Editing a minibinder against a Bartonella Imm8 family immunity protein

Target, an Imm8 family immunity protein from an unclassified Bartonella: MPKKYTKLISKQLEIKGFHCSDIDNIEKWKPLDNCVFYSLDMYIGYRGEDGSDIYSVMIATREGIAQLKHNNLNRPYKIILIEKYSWQKVKDIIQNILSNAKQIISQIDAQLYLCQYFSWEYEGMINR

Starting binder, 63 residues: SFVSFFLKVSKEEAEPLIEQIKEIFKTNPLSDDERRILETLYDVLDFVPDDGYIYVYILFNIN

Here is the predicted structure of the unmutated complex.
Amino acid sequence: MPKKYTKLISKQLEIKGFHCSDIDNIEKWKPLDNCVFYSLDMYIGYRGEDGSDIYSVMIATREGIAQLKHNNLNRPYKIILIEKYSWQKVKDIIQNILSNAKQIISQIDAQLYLCQYFSWEYEGMINR
Amino acid sequence: SFVSFFLKVSKEEAEPLIEQIKEIFKTNPLSDDERRILETLYDVLDFVPDDGYIYVYILFNIN
């Protein structure tokens, strides 16, 4: 059988869940003002498959960044900045990032793509 | 409408960009949206640590 009919099928990245250690029920949380910063954990896997890896990103506003200027050693390196905070905007941005992933054929492809935007729980152990 | 930016930037890359933004403020009339974008970019670039990088995805609402 010739292999020219075999098509490499790219997988679709999918958010399996969200979690924030500092804020219960992050999806329904409403801040009192627009000074926002928190670390968001994302369980990311493939559509139609069980399982996920954990990725994280700092969610912040300009006002929140201003408060972080006094941090010296544990500054976040991966940030999503939003002018006016809403959970829907956070979710929309993350879903858009995942939907823009192209030609994800292997787990390494997924890790390389996602680590452009997010911190992977095993970051620093990637060998390409 | 929305415009997004993605930046991977070190302090060495940020410093000349900060100076360019300062010059634009001094020499150009700016719309409210342009001023808002440049002020946000300035704050992000100024946030970059001396010995590292940041990766920032920024979303602006332009109307």

The site centers on the target strand K78 to I82, flanked by helices carrying R62, I65, L68 and K69, and I93, I97 and Y117. The binder's second strand pairs with it through the backbones of Y55, Y57 and L59. The binder's second helix lays F47 against target I65, L68 and K69, and forms salt bridges from R36, D43 and D46 to target E83, R62 and K69, respectively.

All structures here are predicted, and every statement about binding is computed from their interfaces rather than measured. Each round edits the parent, the best design so far, and is compared with it.

1. The edits are E to Y at position 39 and Y to W at position 53. Together they are expected to reduce affinity. In the parent, binder E39 on the second helix only grazes target R62, and Y53 in a loop only grazes target Y77. The variant cannot be placed reliably on the target, which such faint contacts do not explain. The parent stays.

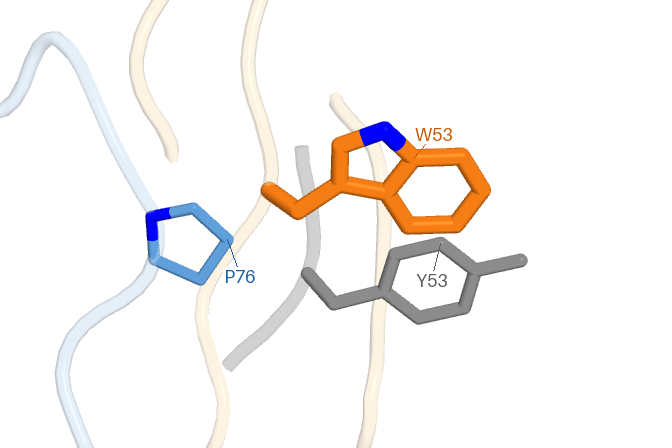
Y to W at position 53 near target P76, with the old side chain gray, the new one orange and target residues blue. These views use one predicted model apiece and draw its polar contacts as dashes; the discussion ignores those that don't recur across predictions.

2. Changing E to P at position 39 and Y to F at position 53 is expected to reduce affinity sharply. No dependable binding mode emerges. Proline lacks a backbone amide hydrogen and may disrupt the binder's helix, while phenylalanine removes only a hydroxyl, but their effects are not separated. Both edits are dropped.

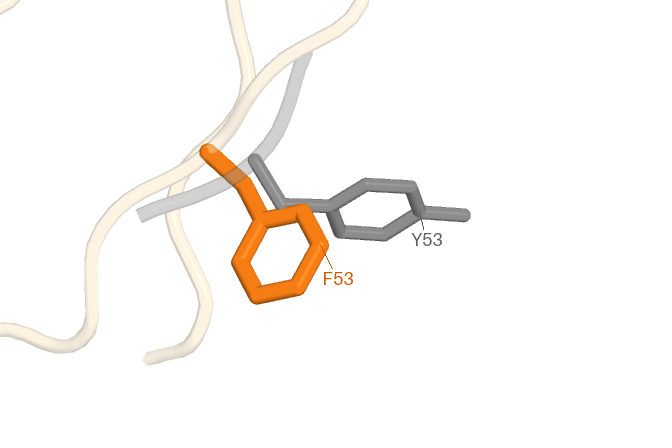
Y to F at position 53, overlaid on the parent's pose, with no target residue near enough to draw.

3. With R to K at position 36 and E to K at position 39, a large reduction in affinity is expected. Binder R36 bridges to target E83 in the parent, and the variant's placement is uncertain. Lysine keeps that charge with less reach, while at 39 it puts a positive charge near target R62, possibly causing repulsion. Neither edit is kept.

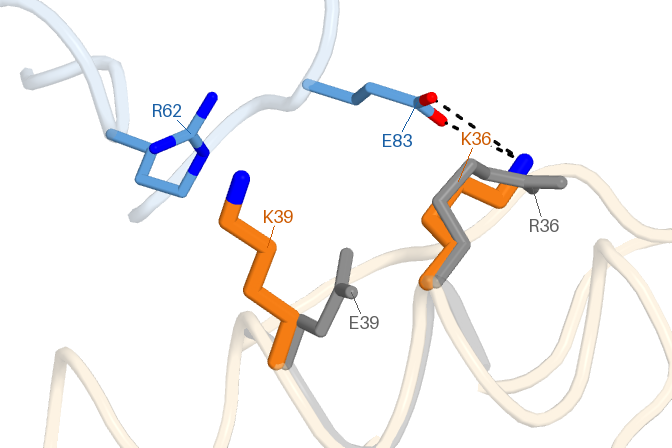
R to K at position 36 and E to K at position 39, with target R62 and E83.

4. This round combines F to R at position 6, R to Q at position 36 and P to F at position 49. Affinity is expected to fall steeply. The edits remove the first-strand ring resting on target Y117, the charge paired with target E83, and a loop proline skimming target R75. With no trustworthy pose, the cause remains open, and the parent stands.

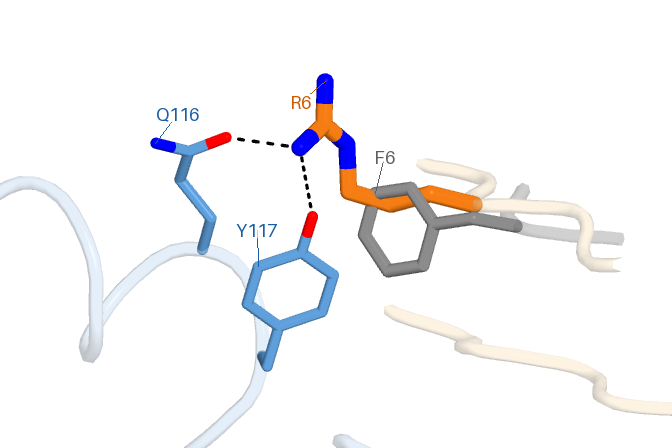
F to R at position 6, with target Q116 and Y117.

5. Swapping charges, R to E at position 36 and E to R at position 39, is expected to reduce affinity greatly. The complex is again poorly defined. In the parent's arrangement, binder E36 would face target E83 and binder R39 would approach target R62, so like-charge repulsion is plausible. The swap is discarded.

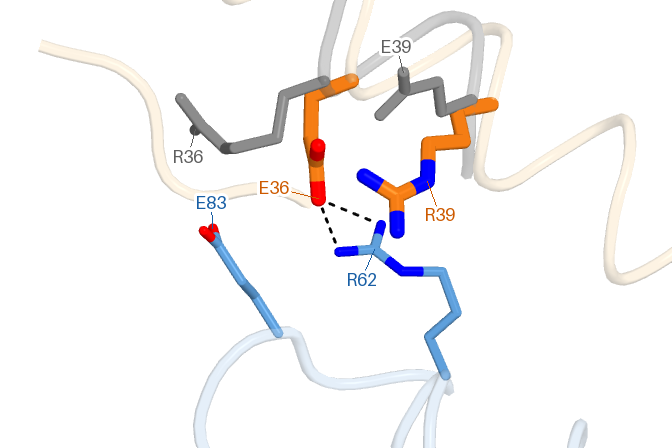
R to E at position 36 and E to R at position 39, with target R62 and E83.

6. Two edits in the pairing strand, I to F at position 54 and L to V at position 59, are expected to enhance affinity greatly. Where I54 hardly reached target Y77, F54 lies against both Y77 and I79. V59 retains the backbone hydrogen bonding to target L81 and the contact with I93. The ring may cover more hydrophobic surface, and β-branched valine generally suits strands, though neither is tested alone. This variant becomes the parent.

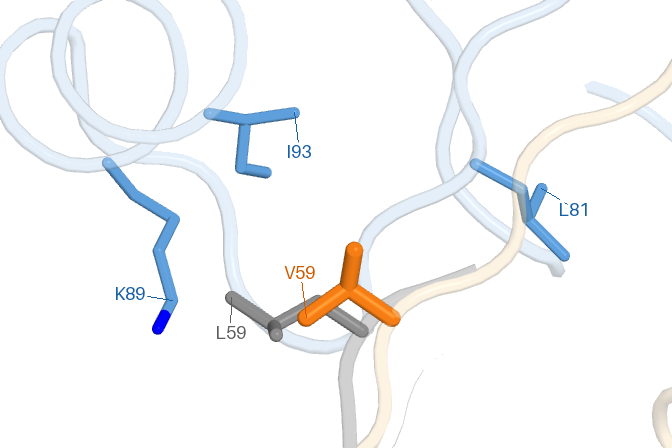
L to V at position 59, with target L81, K89 and I93.

7. Next come F to Q at position 6, E to N at position 34 and F to L at position 47, with a large reduction in affinity expected. Binder Q6 still touches target Y117 and hydrogen-bonds to the Q116 backbone. Position 34 stays clear of the target. L47 holds target I65, L68 and K69 but loses the phenylalanine's contacts with R75, P76 and I79, including a backbone hydrogen bond to R75. That smaller footprint may explain the result. The parent is retained.

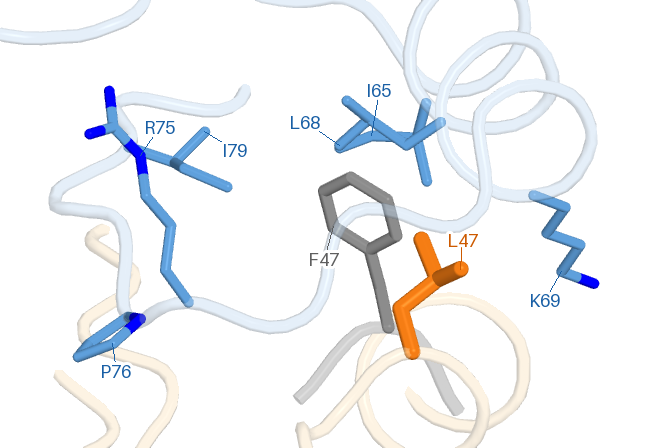
F to L at position 47, with target I65, L68, K69, R75, P76 and I79.

8. Enhanced affinity is expected from F to Y at position 2, E to N at position 34 and I to L at position 37. The binder shifts on the target. Y2 rests on target I93, whereas F2 only brushed K89, and N34 just reaches target E83. L37 settles against target L81, I82 and E83, where isoleucine had no consistent contact. The added packing may outweigh the loss of binder R36's salt bridge and the new like-charge approach of binder D33 to target E83. All three edits carry forward.

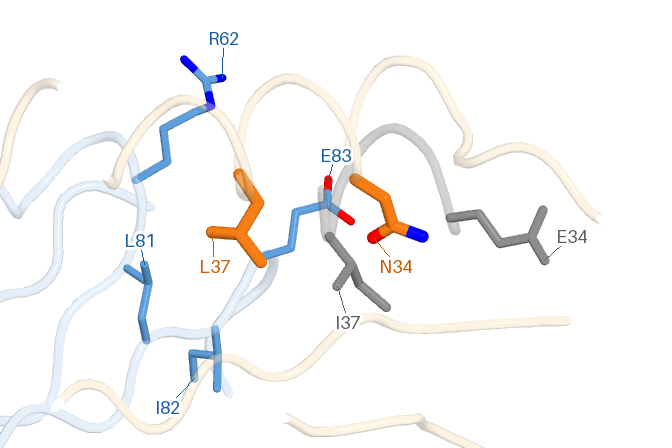
I to L at position 37 and E to N at position 34, with target R62, L81, I82 and E83 and the old binder overlaid on the new pose.

9. The pair F to H at position 6 and F to A at position 47 is expected to reduce affinity substantially. H6 keeps contact with target Y117 and hydrogen-bonds to the Q116 backbone. A47 touches target L68 but no longer K69, and binder V59 loses its backbone pairing with target L81. A methyl group may be too small to anchor this end of the helix. The parent is unchanged.

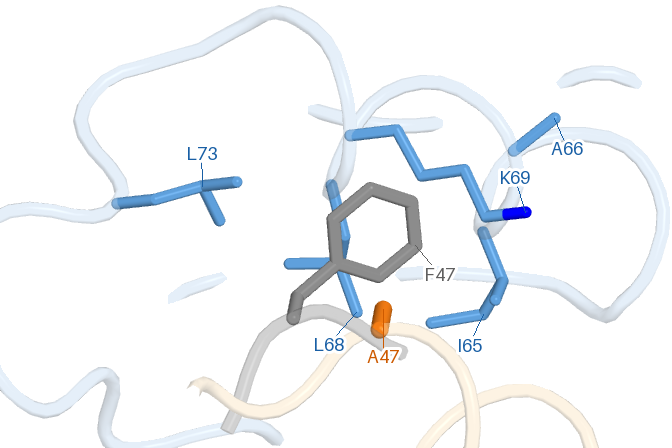
F to A at position 47, with target I65, L68 and K69.

10. After D to L at position 33 and R to I at position 36, affinity is expected to drop markedly. Binder D33 and R36 lay against target E83 and R62, each beside a like charge; L33 loses contact and I36 scarcely meets R62. Binder L37 also leaves target L81, I82 and E83. Binder E39 and D43 gain salt bridges to target R62, but these apparently cannot replace the packing. The edits are set aside.

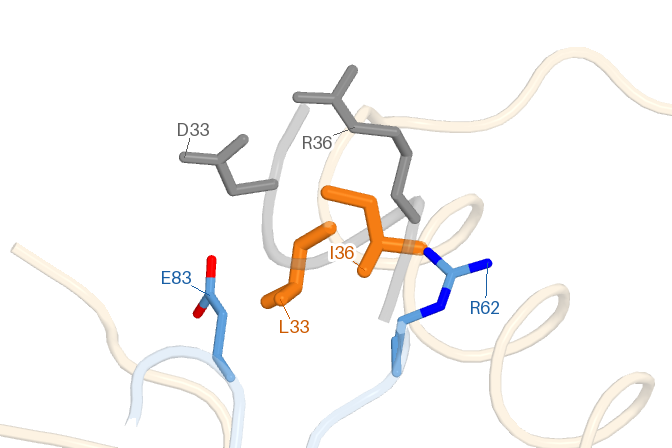
R to I at position 36 and D to L at position 33, with target R62 and E83.

11. Replacing D with H at position 43 and Y with S at position 55 is expected to reduce affinity considerably. Either residue at 43 only skims target I65. S55 keeps the contact with target K78 and backbone pairing with I79 but loses the pairing with Y77, and neighboring binder F54 comes away from target L68 and Y77. Serine favors strands less than tyrosine does, so this end may fray. The parent remains.

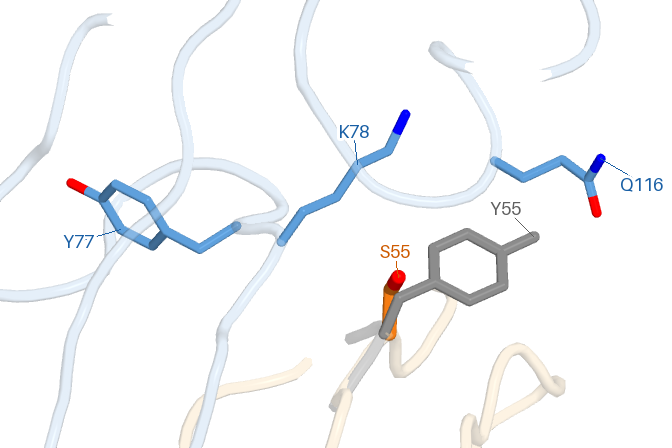
Y to S at position 55, with target Y77, K78 and Q116.

12. The edits F to M at position 6, L to K at position 41 and F to Y at position 47 bring a large expected reduction in affinity. No reliable pose results. Methionine replaces the ring on target Y117, lysine puts a charge near hydrophobic target L81, and tyrosine adds a hydroxyl by target L68 and K69. Any could be responsible, and none is kept.

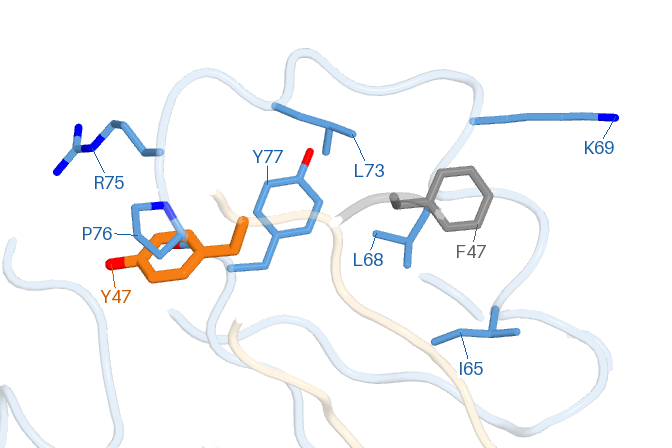
F to Y at position 47, overlaid on the parent's pose, with target I65, L68, K69 and R75.

13. Combining F to A at position 6, D to N at position 33 and T to Y at position 40 is expected to reduce affinity severely. The variant's position is unresolved. Binder T40 fits among target R62, I65 and L81, where tyrosine may be too bulky. Alanine also removes the ring on target Y117, and asparagine neutralizes the charge beside target E83. The parent holds.

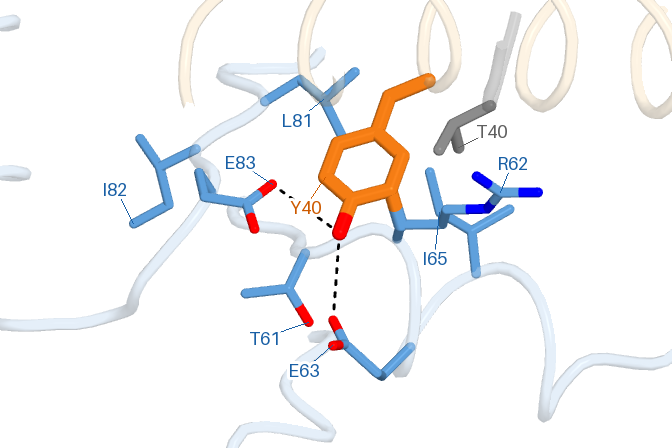
T to Y at position 40, with target R62, I65, L81 and E83.

14. For L to N at position 37 and D to S at position 43, the expectation is much reduced affinity. No convincing complex forms. Binder D43 had little contact, whereas L37 lay on target L81, I82 and E83, so a polar amide on that largely hydrophobic patch is the likelier cause. Neither edit survives.

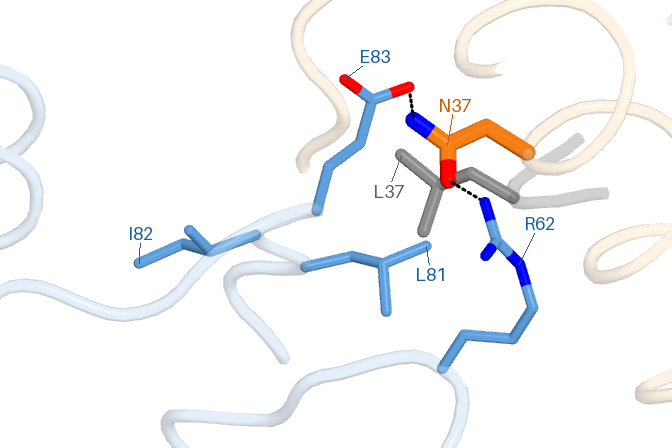
L to N at position 37, with target R62, L81, I82 and E83.

15. Here T to L at position 40 accompanies F to L at position 47, and affinity is expected to decline strongly. L40 keeps target R62 and L81 but loses I65, while L47 touches I65 in place of L68 and K69. Salt bridges form from binder R36 to target E83 and from binder E39 and D43 to target R62. As in round 10, they seem a poor trade for close packing. The parent is kept.

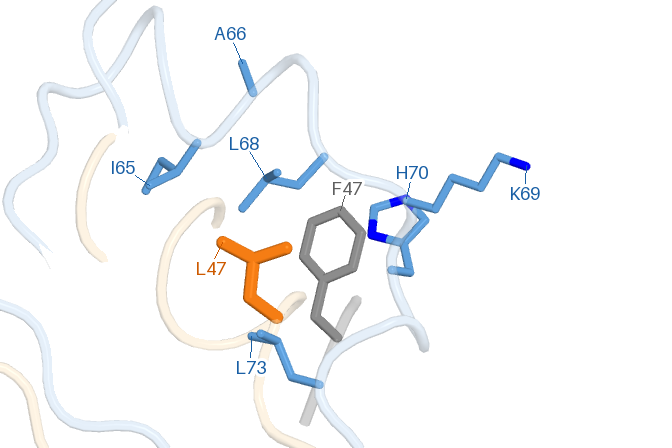
F to L at position 47, with target I65, L68 and K69.

16. The edits F to Q at position 6 and D to E at position 32 are expected to enhance affinity. Q6 stays against target Y117 and adds a hydrogen bond to the Q116 backbone, while position 32 makes no lasting target contact before or after. That bond is a plausible source of the gain, although the edits are not separated. The result also suggests that glutamine was not the main liability in round 7. This variant becomes the parent.

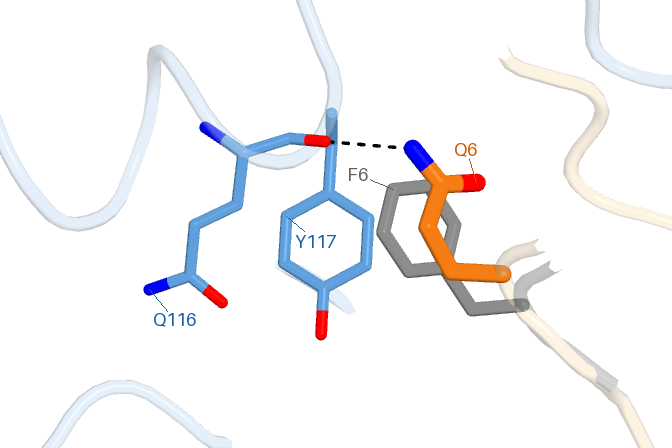
F to Q at position 6, with target Q116 and Y117.

The best design comes from round 16 and carries the edits of rounds 6, 8 and 16. Its interface is confidently predicted, and its affinity is expected to be far higher than that of the start.

Final binder: SYVSFQLKVSKEEAEPLIEQIKEIFKTNPLSEDNRRLLETLYDVLDFVPDDGYFYVYIVFNIN

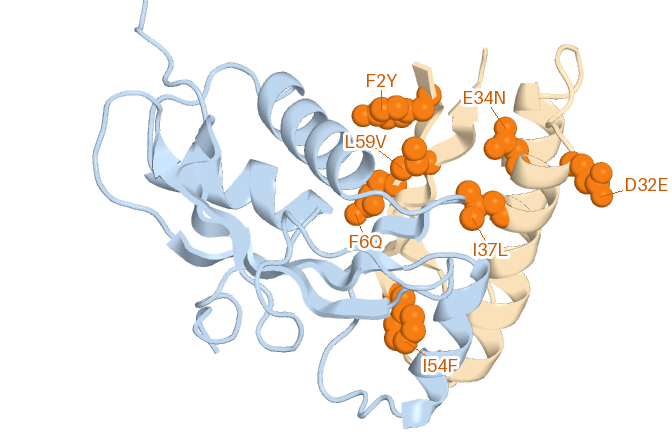
The final complex, with the target pale blue, the binder pale orange and side chains that differ from the start as orange spheres.

For this target, the predictions favor a binder strand that pairs through positions 55, 57 and 59 with target Y77, I79 and L81. Its preferred side chains are aromatic at 54, 55 and 57, with Y57 against target I80, I93, I97 and Y117, and a compact valine at 59. On the binder's helix, they favor leucine at 37 against target L81 and I82, a small threonine at 40 among target R62, I65 and L81, and phenylalanine at 47 against target L68 and K69. On its first strand, Y2 and Q6 combine packing with hydrogen bonds to target N96 and the Q116 backbone.

The predictions argue against replacing binder F47, R36 or E39, enlarging T40, making position 37 polar, shrinking Y55, or trading packing for salt bridges. Every round combines edits, so these preferences for individual positions remain inferences.